# Designing a minibinder for human Hikeshi

The target is human protein Hikeshi (HIKESHI).

Target sequence: MFGCLVAGRLVQTAAQQVAEDKFVFDLPDYESINHVVVFMLGTIPFPEGMGGSVYFSYPDSNGMPVWQLLGFVTNGKPSAIFKISGLKSGEGSQHPFGAMNIVRTPSVAQIGISVELLDSMAQQTPVGNAAVSSVDSFTQFTQKMLDNFYNFASSFAVSQAQMTPSPSEMFIPANVVLKWYENFQRRLAQNPLFW

Starting binder sequence: SPIQEEFEKLMEEARELWQEAIELYEKGDKEEALRLFRKAAELYLKAAELAIKNNDPESYKRAIEYAEFAQKYAELIQRELEK

Predicted complex (target, then binder):
């Protein structure tokens, strides 16, 4: 369904489904995180006319959750990079995750993904510094990493003609993300500028 | 060519075993999933040997990567079963 990547950490591919249309990743030690990548992992697209609103949640000085809209992922843009380093002292936004943030883990932040109507998403404004431009060297490297991952994972996808039980579904083996991560890290360690 | 046709057949068969193994794993049949991942890895390695004979380094790299994935997944499942 979804994946969540933080530089220097293992990719998370097992989002906790907290509602029919809501998915959560836990981010321990969130104060050390500068950027987060959210991407669509599986072959199942959003329903027609829908997409994913991506939120970041952290506890404030009183221990209350602060939710901020980072941006969106859609069938047309299935991966995105979000800068969260400036958001840890920022203001909250309206969000659909309600009481799900009552968990008492004060050092753990969350990435929340809510499947919503595209029209509803178009009326929302992400926090100003969350969206990352594709023009700087770090953004270009991260975008190339996302493209590399997406192309690798998609090469395992199978067409409707190759599937028996659900002709309209596409599959990616569950370990594709792990293999990609291990290969990418090995190549980066050998040559930090291979990209 | 006969070598390229055999390579493609091995890759397709391995992919089918891999897909079945994923379905079994998701249904909780971890022992059978482990067996199929190991068999898929075996077929991917045979395909890699054919890619060498065919002097096709891109196909070799792809087949080896898939074999490594199958072996890694088998190792993860084996650790779950031992727990």
């Amino acid at each position: 369904m979804f994946g969540c990547l933080v530089a220097g950490r293992l990719v998370q591919t097992a989002a906790q489904q907290v509602a029919e249309d809501k998915f959560v990743f836990d981010l321990p030690d969130y104060e050390s995180i500068n950027h987060v990548v959210v991407f669509m992992l599986g072959t199942i697209p959003f329903p027609e006319g829908m997409g994913g609103s991506v939120y970041f949640s952290y506890p404030d000085s009183n221990g209350m959750p602060v939710w901020q809209l980072l941006g969106f992922v859609t069938n047309g843009k299935p991966s995105a990079i979000f800068k969260i380093s400036g958001l840890k002292s920022g203001e909250g936004s309206q969000h659909p995750f309600g009481a799900m943030n009552i968990v008492r883990t004060p050092s753990v932040a969350q990435i929340g993904i809510s499947v919503e109507l595209l029209d509803s998403m178009a009326q929302q404004t992400p926090v100003g510094n969350a969206a990352v431009s594709s023009v700087d060297s770090f953004t270009q490297f991260t975008q190339k990493m996302l493209d590399n991952f997406y192309n690798f994972a998609s090469s395992f996808a199978v067409s409707q003609a190759q599937m028996t039980p659900s002709p309209s579904e596409m599959f990616i083996p569950a370990n594709v993300v792990l293999k990609w991560y291990e290969n990418f890290q090995r190549r980066l360690a050998q040559n930090p500028l291979f990209w | 060519s006969p070598i390229q046709e055999e390579f493609e057949k091995l890759m397709e068969e391995a992919r089918e075993l891999w897909q079945e193994a994923i379905e079994l794993y998701e249904k909780g049949d971890k022992e059978e999933a482990l067996r199929l991942f190991r068999k898929a890895a075996e077929l991917y390695l045979k395909a890699a040997e054919l890619a060498i004979k065919n002097n096709d380094p891109e196909s070799y790299k792809r087949a080896i990567e898939y074999a490594e994935f199958a072996q890694k997944y088998a190792e993860l499942i084996q650790r779950e079963l031992e727990k």

Every structure here, like every gain, loss or tie in binding, is computed rather than measured.

## Design 1

Problem: Will Y66V, in helix 3, let the binder engage the target more strongly?

Solution: Yes, far more strongly, by prediction. The starting binder has no reliable placement, whereas this one docks with Val66 against the target's Glu20. A compact side chain may fit there more easily than tyrosine's ring. This becomes the parent sequence.

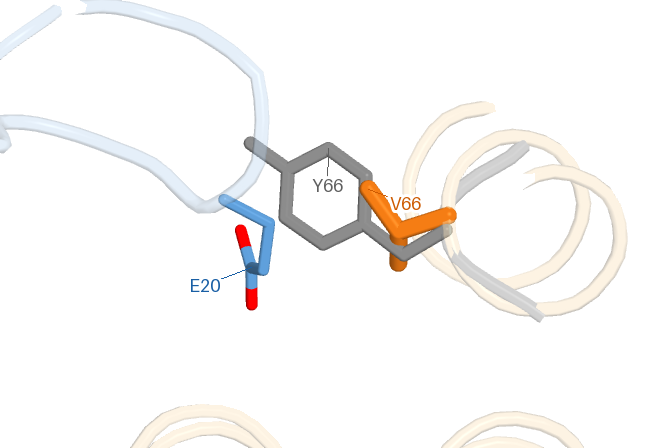
Y66V beside target Glu20, with the old side chain gray, the new one orange and the target blue. Dashes in these pictures mark polar contacts in a single prediction; the text counts only contacts that most of the models share.

## Design 2

Problem: Is the Q19Y variant, altered in helix 1, predicted to bind more strongly?

Solution: No, it appears to bind more weakly. Tyr19 keeps glutamine's contact with target Gln17 and adds Glu20, while binder Tyr73 gains a backbone hydrogen bond. However, binder Glu26 loses its hydrogen bonds to the target backbone at Thr43 and Ile44, which may outweigh those gains.

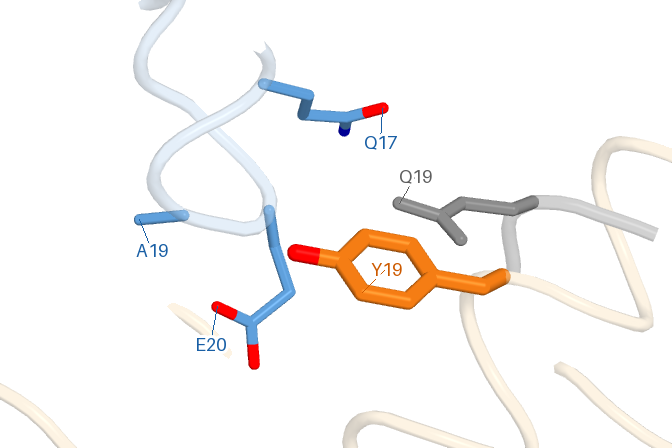
Q19Y with target Gln17, Ala19 and Glu20.

## Design 3

Problem: After Q19K and Y73F, does the binder hold the target more or less avidly?

Solution: Far less avidly, the prediction suggests, and docking becomes uncertain. In the parent sequence, Gln19 touches target Gln17, and Tyr73 in helix 3 lies against target Ile44 and Pro47. Either the added charge or the missing hydroxyl could be responsible.

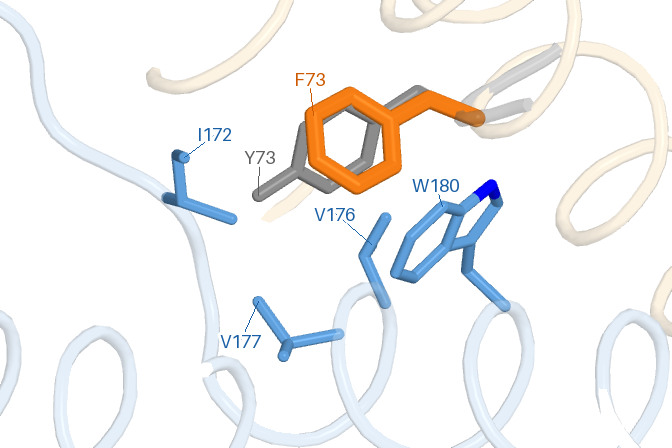
Y73F with target Ile172, Val176, Val177 and Trp180.

## Design 4

Problem: What impact do W18F, Q19Y and E65R have on binding strength?

Solution: Predicted strength increases. In helix 1, Phe18 retains tryptophan's contact with target Glu20, which Tyr19 now also reaches. In helix 3, Glu65 sits near the target's similarly negative Asp21; Arg65 instead forms a salt bridge with it and hydrogen bonds to the target's Val115 backbone, despite the target's positive Lys22 nearby. The charge reversal plausibly helps, but is not tested alone. All three mutations join the parent sequence.

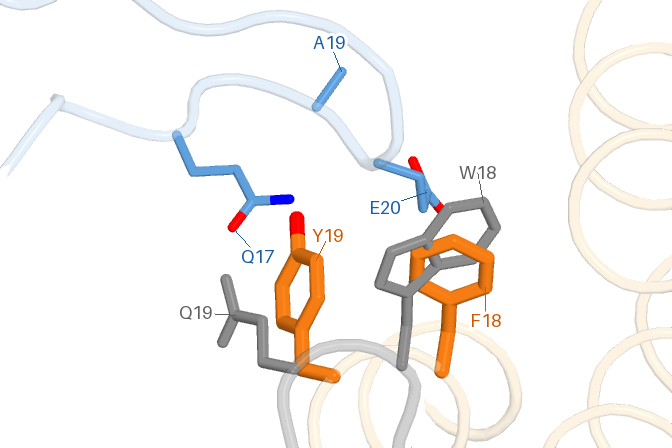
Q19Y and W18F with target Gln17, Ala19 and Glu20.

## Design 5

Problem: Do F18Y, I22L and V66Y together do anything to binding?

Solution: Yes, they greatly weaken predicted binding, leaving no dependable docking. The parent sequence rests Phe18 and Val66 on target Glu20, and Ile22 on target Met1. Two tyrosines might crowd Glu20, but their effect cannot be separated from leucine's.

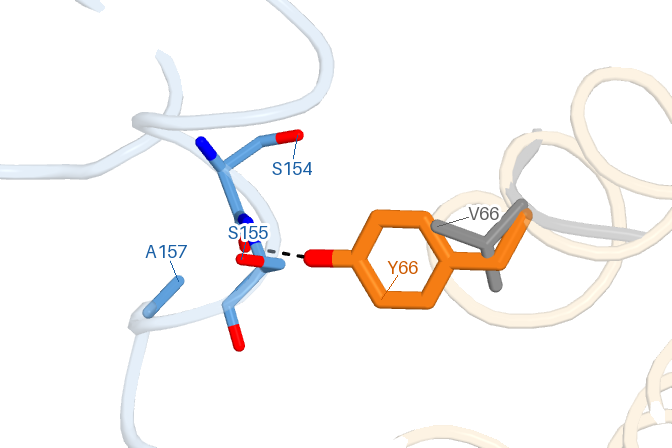
V66Y with target Ser154, Ser155 and Ala157.

## Design 6

Problem: Will I22L alone, in helix 1, let the binder engage more strongly?

Solution: No, modelled binding is much weaker. Where Ile22 touches target Met1, Leu22 meets target Ile44. Despite new contacts elsewhere, binder Tyr25 leaves target Pro45, and binder Glu26 loses target Gly42 and the Thr43 backbone bond. In this background, different branching may unsettle the hold on that loop.

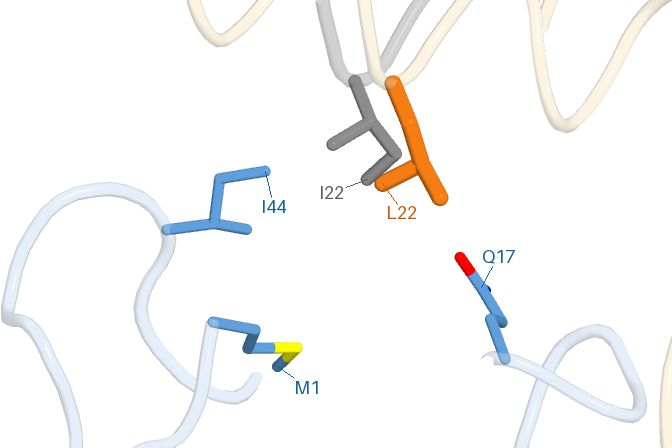
I22L with target Met1, Gln17 and Ile44.

## Design 7

Problem: Is the variant carrying M11R, I22L and V66Y predicted to bind more strongly?

Solution: No, it is probably weaker in the prediction. Unlike Met11, which makes no lasting contact, Arg11 in helix 1 forms a salt bridge with target Glu20. Tyr66 keeps valine's contact with Glu20, and Leu22 shifts from target Met1 to Ile44. Binder Glu26 again loses target Gly42 and Thr43, a possible cause.

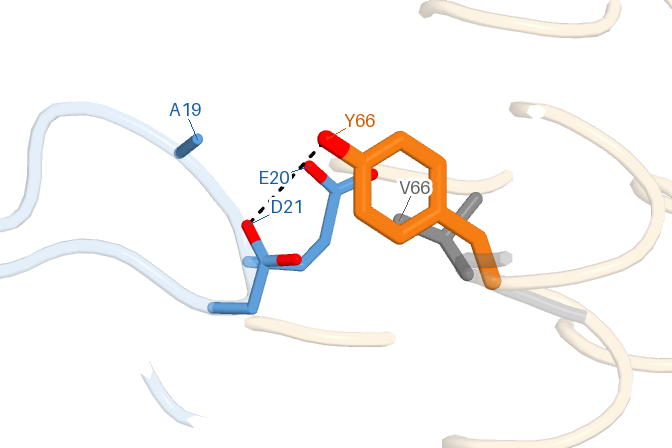
V66Y with target Ala19, Glu20 and Asp21.

## Design 8

Problem: After I22L, V66Y and E68F, is binding more or less avid?

Solution: Much less avid, as computed, with no trustworthy placement. Binder Glu68, in helix 3, has no stable target partner, and phenylalanine there fails to offset changing the residues that touch target Met1 and Glu20.

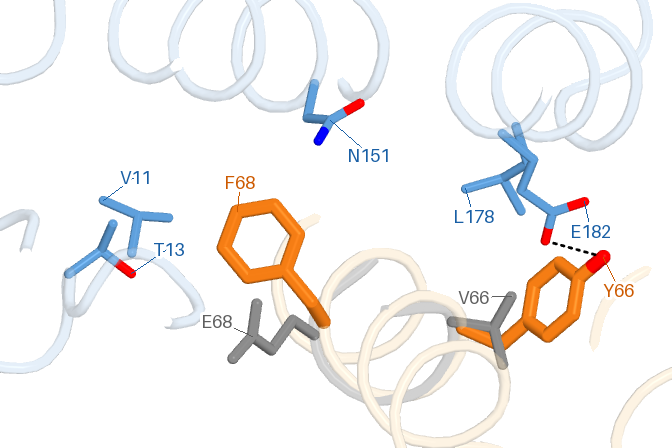
V66Y and E68F with target Val11, Thr13, Asn151, Leu178 and Glu182.

## Design 9

Problem: How do I22L, R65L and V66Y affect binding strength?

Solution: Predicted strength falls sharply, and no convincing complex emerges. Leu65 cannot reproduce arginine's salt bridge to target Asp21. That may contribute, although the other two mutations also appear in poor designs that keep Arg65.

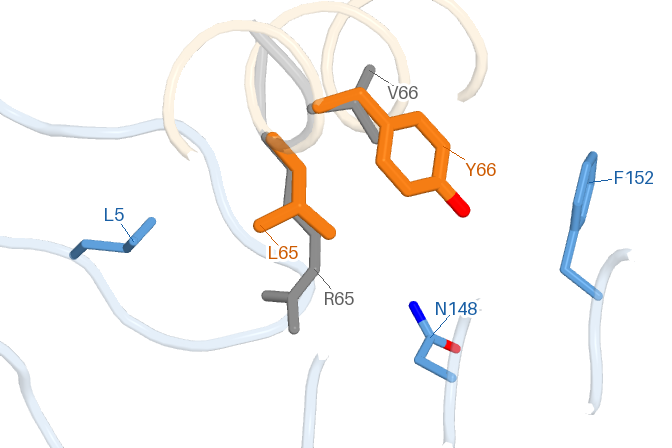
R65L and V66Y with target Leu5, Asn148 and Phe152.

## Design 10

Problem: Does Y44E, in helix 2, do anything to binding at all?

Solution: Yes, it strengthens predicted binding. Tyr44 touches and hydrogen bonds to target Glu20, whereas Glu44 puts a like charge beside it, so local chemistry does not explain the gain. The benefit may be indirect: although some contacts disappear, binder Tyr19 gains hydrogen bonds to the target backbone at Gln17 and Ala19, and binder Ile22 reaches target Ile44. Y44E enters the parent sequence.

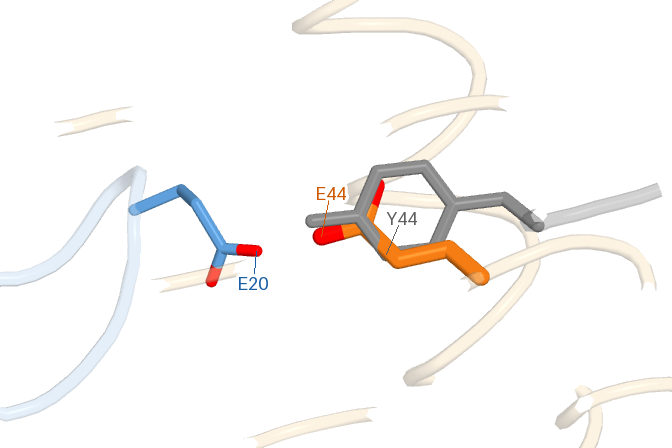
Y44E with target Glu20.

## Design 11

Problem: Will I22L, E44Y and L45E let the binder engage more strongly?

Solution: No, about as strongly, by prediction. Leu22 keeps isoleucine's contact with target Ile44, Tyr44 regains its bond to target Glu20, and binder position 45 has no steady partner either way. Binder Tyr19 loses its Gln17 and Ala19 bonds, perhaps offset by a salt bridge from binder Arg15 to Glu20. The parent sequence stays.

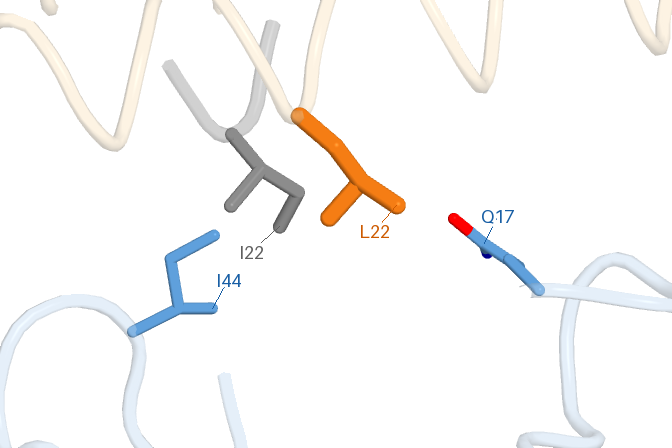
I22L with target Gln17 and Ile44.

## Design 12

Problem: Is the M11K variant predicted to bind more strongly?

Solution: No, it appears comparable. Neither methionine nor lysine here contacts the target consistently, and the shifting contacts of binder Arg15, Tyr19 and Tyr25 seem to balance out. The mutation is not kept.

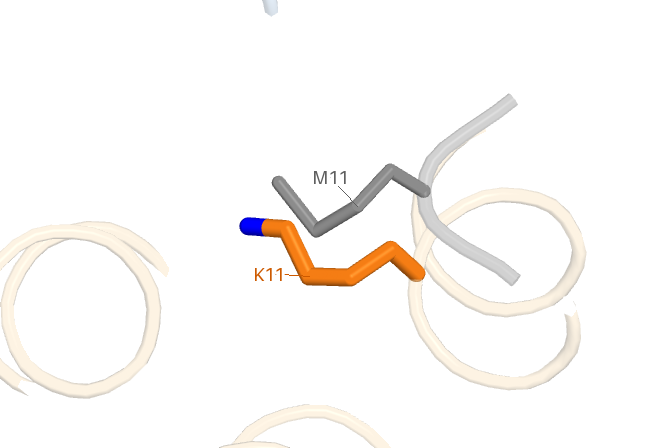
M11K, with no target residue near enough to draw.

## Design 13

Problem: After E44Y and L76M, does the binder bind more or less avidly?

Solution: Apparently neither; modelled binding looks unchanged. Tyr44 again bonds to target Glu20 while binder Tyr19 loses its backbone bonds. In helix 3, Met76 covers target Pro45 as leucine does, suggesting either hydrophobic chain serves. Neither mutation is kept.

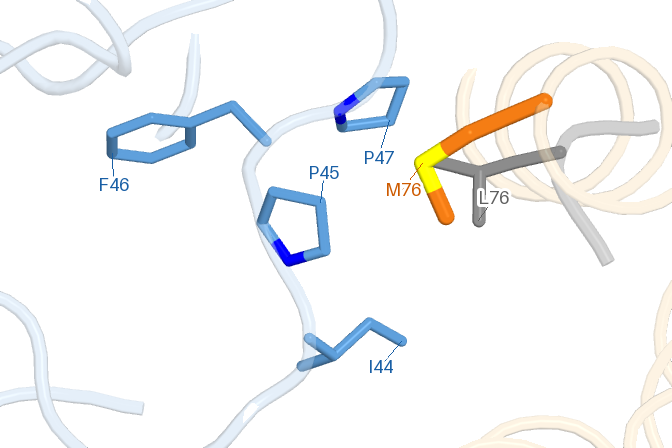
L76M with target Ile44, Pro45, Phe46 and Pro47.

## Design 14

Problem: Does F37L, in helix 2, do anything to binding?

Solution: Yes, it greatly weakens predicted binding. Phe37 only grazes target Ile44, and Leu37 has no persistent contact. Binder Tyr19 loses its backbone bonds, but neutral designs lose them too, so contacts explain little. The ring may brace the binder's helices.

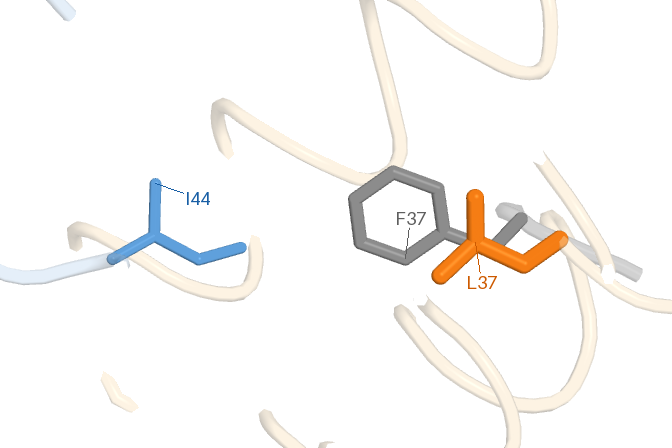
F37L with target Ile44.

## What Hikeshi wants from a binder

Design 10 is best overall, carrying W18F, Q19Y, Y44E, E65R and Y66V, with far stronger predicted binding than the start.

Final sequence: SPIQEEFEKLMEEARELFYEAIELYEKGDKEEALRLFRKAAELELKAAELAIKNNDPESYKRAIRVAEFAQKYAELIQRELEK

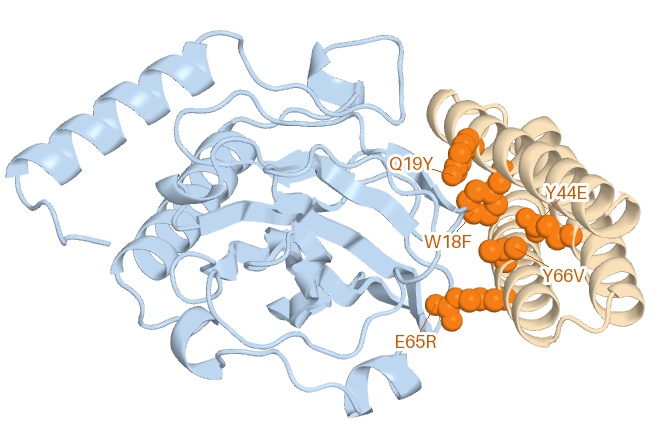
The final complex, with the target pale blue, the binder pale orange and mutated side chains as orange spheres.

Around the target's acidic Glu20 and Asp21, the predictions favor a binder with compact Val66, positive Arg65 and packing from Arg15, Phe18 and Phe69. Binder Tyr19 hydrogen bonds to the neighboring target backbone when Glu44 is present, although designs restoring Tyr44 alongside other mutations fare comparably.

Along the target loop from Gly42 to Pro47, they favor hydrogen bonds from binder Glu26 and nonpolar contact from binder Ile22, Tyr25, Lys72, Tyr73 and leucine or methionine at 76.

They disfavor leucine at binder position 37, tyrosine at 66, and Q19K paired with Y73F. Leucine at 22 is risky: costly alone, it is tolerated in only one combination.